Side-chain changes in a minibinder against a phage tail tube protein

Target sequence: MTDVRQKTAEYEYAGRIYNLTCNMNVLADVQEEYDGDLMRALRSVTSLKSTLRFLAAMLNDAAETQDMRGEDGKLLRVTARELGRKLTMTQTTDAAQLITKLIMAAMPEREDAEKPKQDSGGNQPKN

Starting binder sequence: GVEEVIREAAENLAEWLRLFRREYRREPGTPELVEKARSFFADLYEFAFRLMEFMERLERRRRR

Folding the sequences together gives this model.
Amino acid sequence: MTDVRQKTAEYEYAGRIYNLTCNMNVLADVQEEYDGDLMRALRSVTSLKSTLRFLAAMLNDAAETQDMRGEDGKLLRVTARELGRKLTMTQTTDAAQLITKLIMAAMPEREDAEKPKQDSGGNQPKN
Amino acid sequence: GVEEVIREAAENLAEWLRLFRREYRREPGTPELVEKARSFFADLYEFAFRLMEFMERLERRRRR
Repeated sequence: MTDVRQKTAEYEYAGRIYNLTCNMNVLADVQEEYDGDLMRALRSVTSLKSTLRFLAAMLNDAAETQDMRGEDGKLLRVTARELGRKLTMTQTTDAAQLITKLIMAAMPEREDAEKPKQDSGGNQPKN
Repeated sequence: GVEEVIREAAENLAEWLRLFRREYRREPGTPELVEKARSFFADLYEFAFRLMEFMERLERRRRR
């Protein structure tokens, strides 16, 4: 069984509830704003501007996944500039906290919990 | 590398701190704002440490 539980979190925006997650589409969308440099995007995530960029990407991904549409029948879409005009500081800090938790859940846990080294035929794993 | 993560995190957190101080001075005695600031910095600090650990592992792999 491949455990691909993507951590999701409910986020209310403009009267709608989005189930946000950090997946490869979100990362791809954000890294484009950093010249395709994913590590630069990740380093920037604690900044206000990157918070808005990640939030927009996550909202748009959630809208697609949940098939959320406006009255015109089109998928709901937002931009970082729109979020910057509409969110208060408190809402933006809430978003930043949520975004960092979602990204951490998507990061590989490299240390010793990822997988045992299965080498040549020995029985390595404990438990 | 790791130095860039540390420097950028410090700069970003300092910027957020200035914003919280500005809001606090505008409306002093707002318990929700104080609690929010405490929670906020704890969470972003944890993220910065997790990213530093991730970058350190990547740097080890590159040296190989």

The target was a tail tube protein from an unclassified member of the Caudoviricetes. The site comprised a mostly helical stretch from Met39 to Thr51, a helical stretch from Met89 to Met104, and the loop that follows. The 64-residue binder met it with two helices. All structures and outcomes here came from computation rather than experiment. Each variant was built on, and compared with, the best design so far, called the working design.

Relative to the starting design, E4L/L51F seemed to disfavor complex formation in the prediction. In the binder's first helix, Leu4 still touched target Arg43 but could not keep the salt bridge made by Glu4. In the second helix, Phe51 retained the contacts of Leu51 with target Leu42 and Arg43 and also reached Met39. The lost charge pair may have outweighed the added packing.

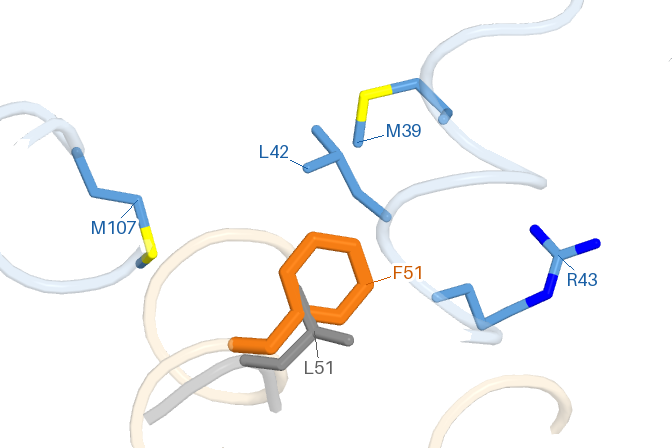
L51F beside target Met39, Leu42, Arg43 and Met107, with the old side chain gray, the new one orange and target residues blue. Here and below, any dashes link polar atoms that lie close in one sampled model; a bond that most other predictions lack is treated as absent in the text.

E4L/L44I lowered predicted affinity. The salt bridge from binder position 4 was again lost. Leu44, in the binder's second helix, had lain against target Thr46 and Thr100, whereas isoleucine, which branches closer to the backbone, touched only Thr46. Either loss could have contributed.

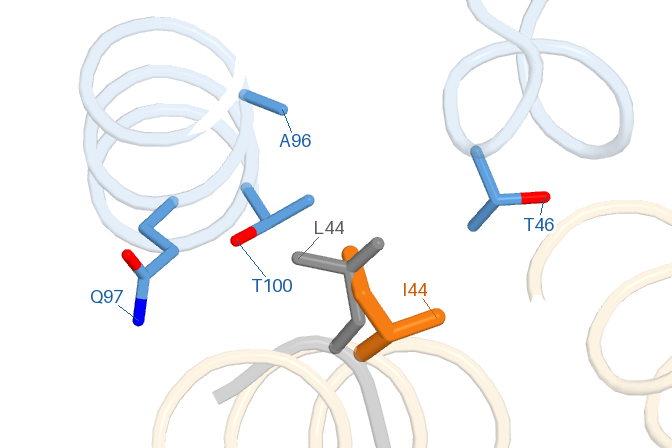
L44I with target Thr46, Ala96, Gln97 and Thr100.

With E8D/F54W, computed affinity roughly matched that of the working design, which was retained. Asp8 preserved the first helix's other salt bridge to target Arg43, but not the hydrogen bond that Glu8 made to Ser44. Late in the second helix, Trp54 kept the contacts of Phe54 with target Met107 and Pro108 while exchanging Met39 for Leu42. The mutations may have been individually neutral or may have offset each other.

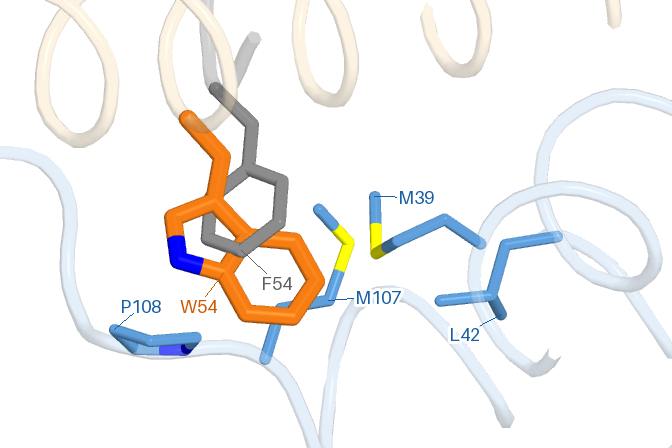
F54W with target Met39, Leu42, Met107 and Pro108.

L44I/E46K weakened the modelled association. Ile44 again fell short of target Thr100, while Lys46 rested against target Met104 as Glu46 had. The recurring gap suggested that position 44 needed reach, although the charge reversal at 46 could also have mattered.

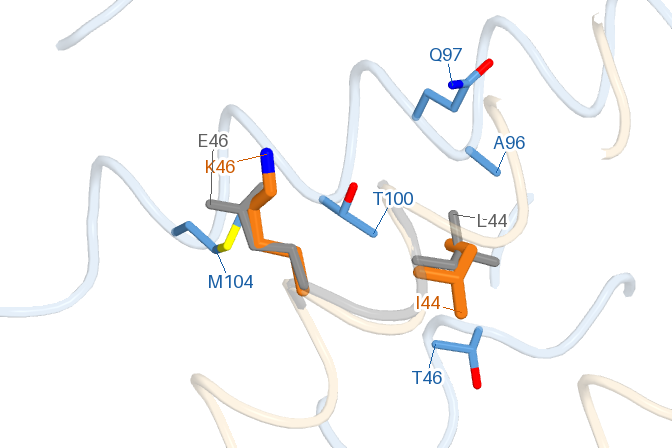
L44I/E46K with target Thr46, Ala96, Gln97, Thr100 and Met104.

L19A/F54Y was predicted to disfavor complex formation strongly. Shortening Leu19 in the first helix left only a marginal contact with target Met89, which binder Phe20 also ceased to touch. Tyr54 kept target Met39 and Pro108 but lost Met107, and binder Arg50 lost its hydrogen bond to the backbone of target Met104. Hydrophobic packing thus thinned at both ends of the site, a plausible cause of the decline.

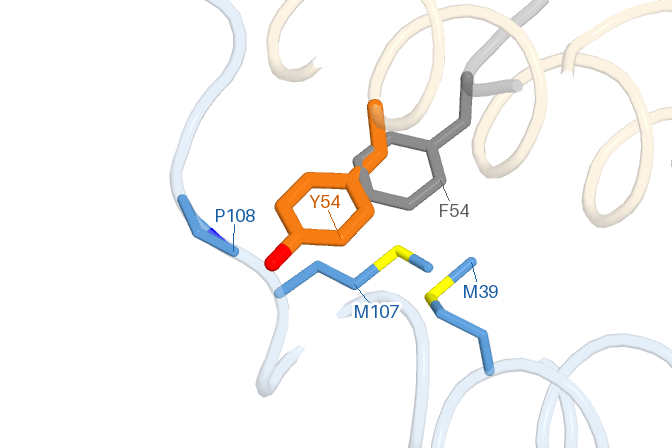
F54Y with target Met39, Met107 and Pro108.

K36H/E46V sharply lowered predicted affinity, and the binder could not be placed reliably on the target. Lys36, early in the second helix, had touched target Thr93, formed a salt bridge with Asp94 and hydrogen-bonded to Gln97. Histidine, shorter and mostly uncharged, would be unlikely to do all of this, but a cost from replacing Glu46 beside target Met104 could not be excluded.

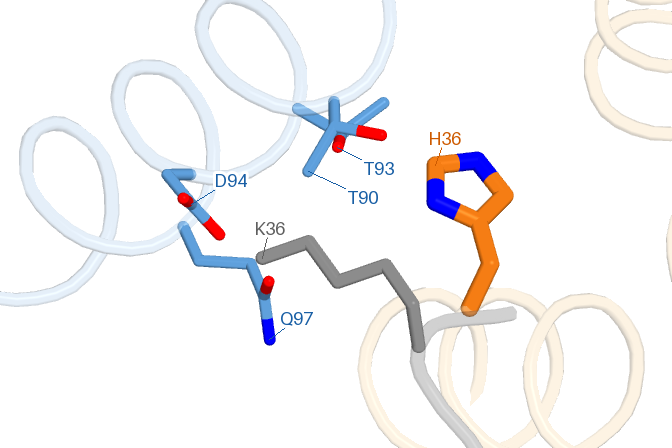
K36H, laid onto the working design's pose, with target Thr90, Thr93, Asp94 and Gln97.

With E8K/L44D, computed affinity fell far below that of the working design, and the binding mode became uncertain. Lys8 put a positive charge where glutamate had paired with target Arg43. Asp44 put a negative charge where leucine had fitted between target threonines. Charge repulsion and the cost of burying a carboxylate were both possible explanations.

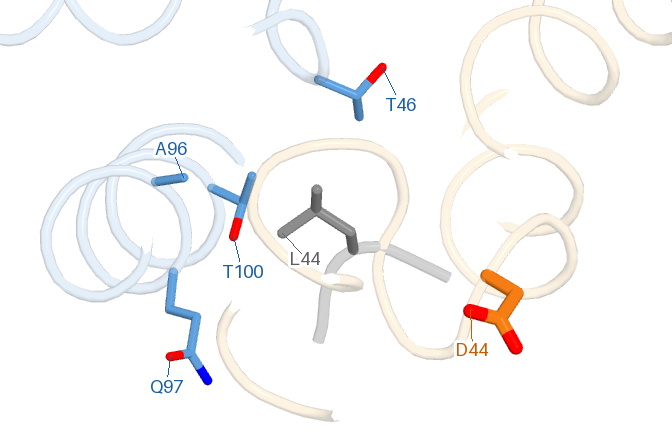
L44D, laid onto the working design's pose, with target Thr46, Ala96, Gln97 and Thr100.

E23L/L44E greatly weakened the modelled association and gave no dependable arrangement of the complex. Glu23 in the first helix had only lain against target Met89, a role that leucine could plausibly fill. Suspicion therefore fell on the charge at position 44, though it was not tested alone.

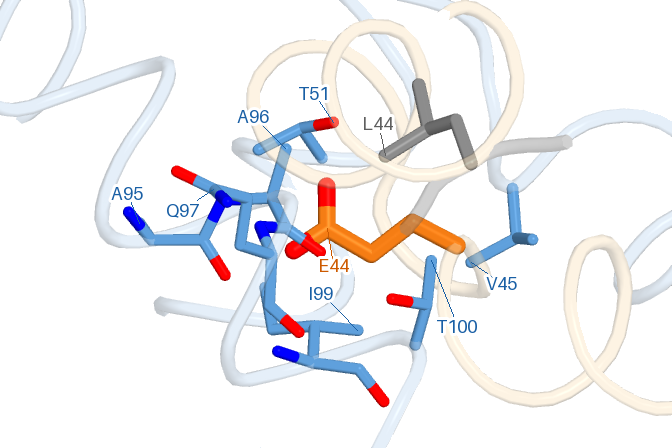
L44E, laid onto the working design's pose, with target residues including Val45, Ala96, Gln97 and Thr100.

F40V/R61K appeared to disfavor the predicted complex. Val40 in the second helix still touched target Thr93 and Gln97, and neither residue at binder position 61 made a lasting target contact. The smaller side chain at 40 probably covered the target helix less fully than phenylalanine. Binder Arg50 also lost its hydrogen bond to the target backbone.

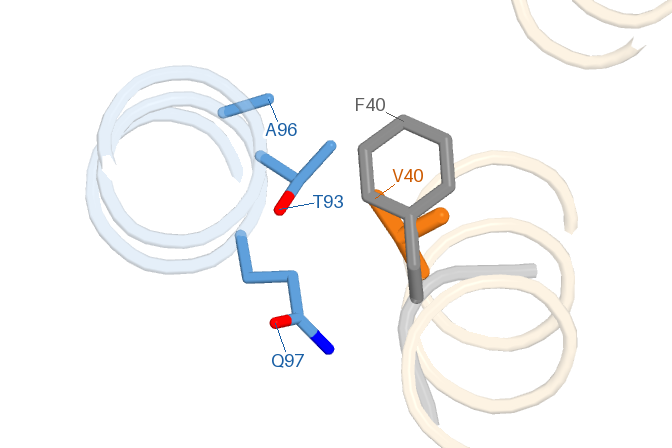
F40V with target Thr93, Ala96 and Gln97.

N12T/R50L lowered predicted affinity by a large margin, leaving the binder's placement unresolved. Asn12 in the first helix had hydrogen-bonded to target Thr46 and touched Ser47, while Arg50 had rested on target Met104 and bonded to its backbone. Threonine might be too short to keep the first bond, and a leucine side chain cannot form the second.

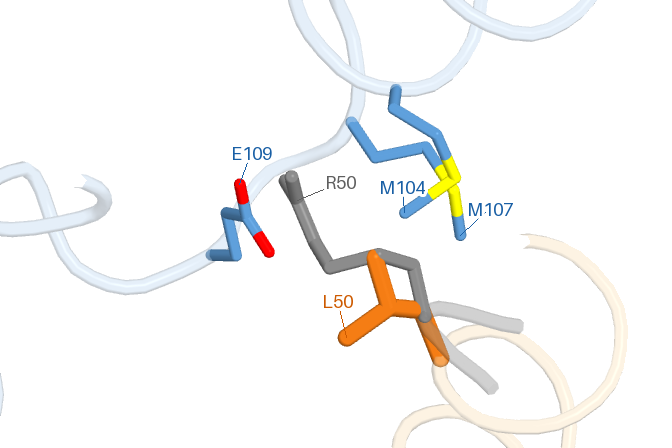
R50L with target Met104, Met107 and Glu109.

With L44E/E46T, computed affinity decreased steeply, and the new contacts could not be trusted. The change beside target Met104 may have contributed, but an acidic residue at binder position 44 had now accompanied a large decline with each of its different partners. This pointed to a pocket unsuited to negative charge.

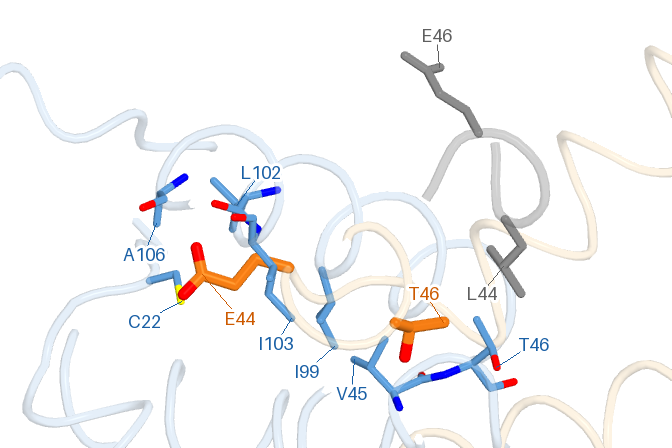
L44E/E46T, laid onto the working design's pose, with target residues including Val45, Thr46, Ile99 and Ile103.

L44V/R61K weakened the modelled association. Like isoleucine, Val44 touched target Thr46 but not Thr100, and binder Phe47 also lost contact with Thr46. Since position 61 again made no lasting contact, the shortened side chain at 44 was the likelier cause.

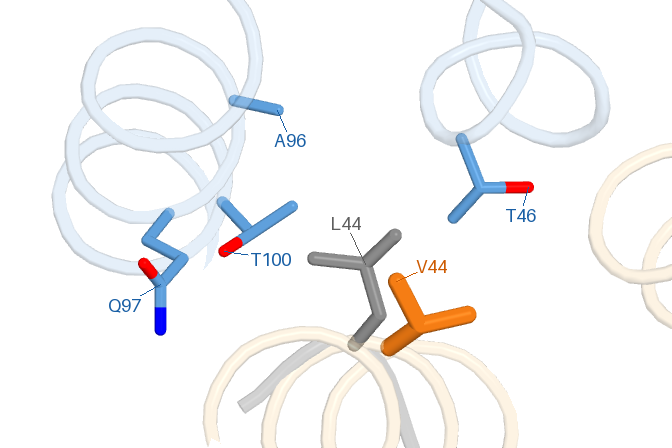
L44V with target Thr46, Ala96, Gln97 and Thr100.

L44M/L51F was predicted to favor complex formation and became the working design. Met44 kept target Thr46 and Thr100 and extended to Ala96 and Gln97, consistent with a long, flexible, uncharged side chain filling the space more completely. Phe51 again added target Met39, this time with the Glu4 salt bridge intact. The gain could not be divided between the mutations.

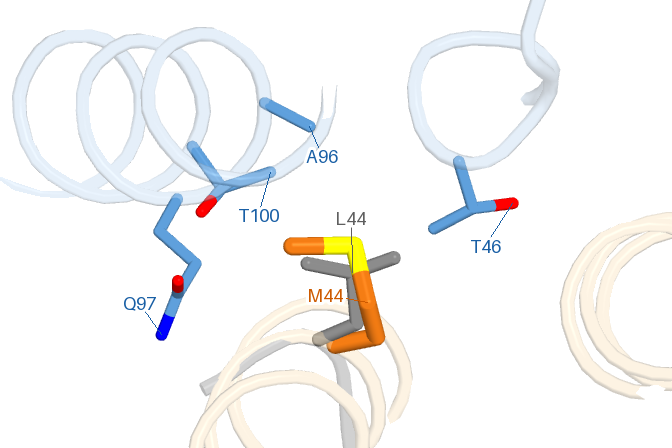
L44M with target Thr46, Ala96, Gln97 and Thr100.

I6R/F20L left predicted affinity about unchanged and was not carried forward. Position 6 in the binder's first helix did not engage the target steadily as either residue. Leu20 kept the contact of Phe20 with target Met89 but lost Thr93. That contact may have been dispensable, unless Arg6 compensated indirectly.

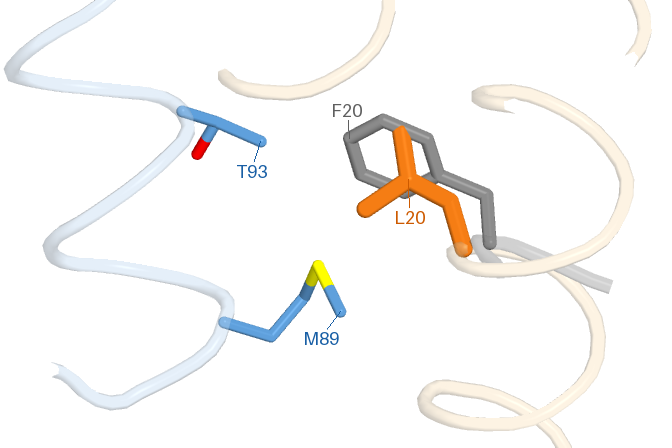
F20L with target Met89 and Thr93.

With E46K/F47G, computed affinity dropped far below that of the working design, and no reliable complex emerged. Phe47 in the second helix had bridged both stretches of the site, touching target Val45, Thr46, Thr100, Ile103 and Met104. Glycine removed this side chain and tends to destabilize helices. It was the more probable cause, since Lys46 had earlier been compatible with a defined complex.

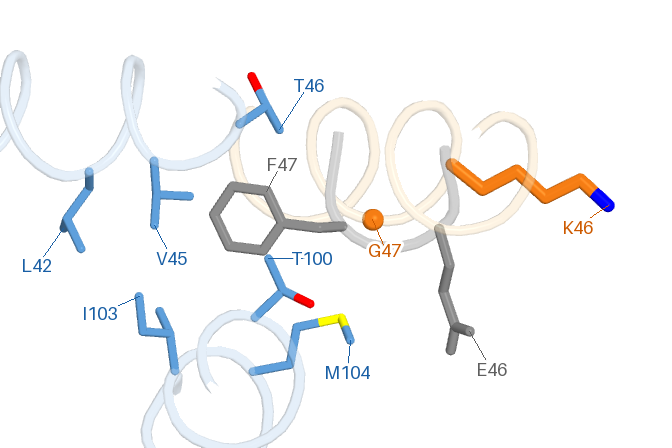
E46K/F47G, laid onto the working design's pose, with target Leu42, Val45, Thr46, Thr100, Ile103 and Met104.

I6R/F54W strengthened the modelled association, and both mutations entered the working design. By this stage Phe54 touched only target Met39 and Pro108, and the larger tryptophan ring added Met107. Arg6 remained without a steady contact, so Trp54 offered the more direct explanation. Its earlier pairing with E8D had brought no gain, however, so any benefit may have depended on the surrounding residues.

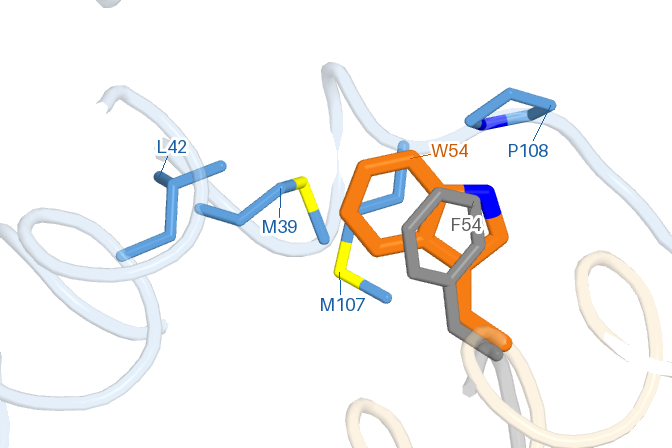
F54W with target Met39, Leu42, Met107 and Pro108.

E4L/M55V appeared to disfavor the predicted complex strongly, leaving the binder without a well-defined position. Leu4 could not form the salt bridge to target Arg43, and Met55 had only grazed target Met39. The earlier E4L variants had declined less, so the former contacts did not explain the size of this drop. Valine's low helix propensity may have contributed.

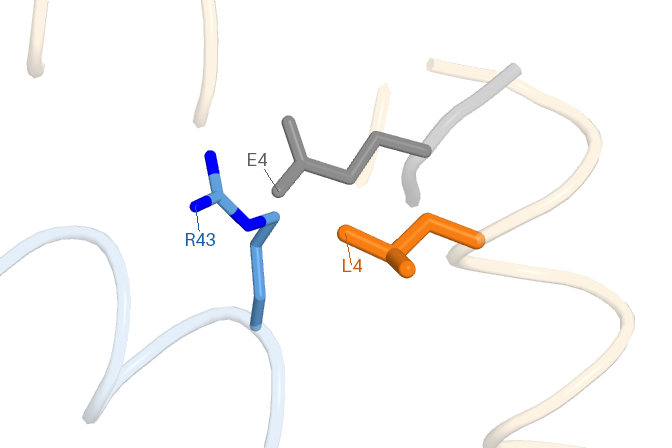
E4L with target Arg43.

The best design overall carried I6R/L44M/L51F/F54W. It was predicted to bind better than the starting design, with a confidently modelled interface.

Final binder sequence: GVEEVRREAAENLAEWLRLFRREYRREPGTPELVEKARSFFADMYEFAFRFMEWMERLERRRRR

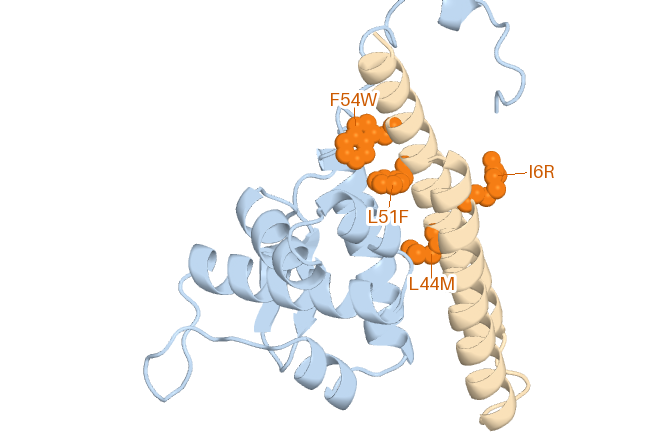
The final complex, with the target pale blue, the binder pale orange and side chains that differ from the start shown as orange spheres.

Although paired mutations made individual assignments tentative, the predictions favored a hydrophobic core along the binder's second helix. This comprised Phe40 against target Thr93 and Gln97, a long uncharged Met44 spanning target Thr46 to Thr100, Phe47 against target Val45 and Ile103, and the aromatic Phe51 and Trp54 over target Met39, Leu42, Met107 and Pro108. On the first helix, Leu19 covered target Met89, and Trp16, which was never varied, lay against target Leu48 and Thr93.

Around this core, the predictions favored keeping acidic residues at binder positions 4 and 8 for target Arg43, Asn12 for target Thr46, Lys36 for target Asp94 and Gln97, and Arg50 beside target Met104. Binder Asp43, also unvaried, paired with target Lys101. They disfavored variants with acidic or beta-branched residues at 44, smaller side chains at 19, 40 or 47, or loss of the charge pairs with the target.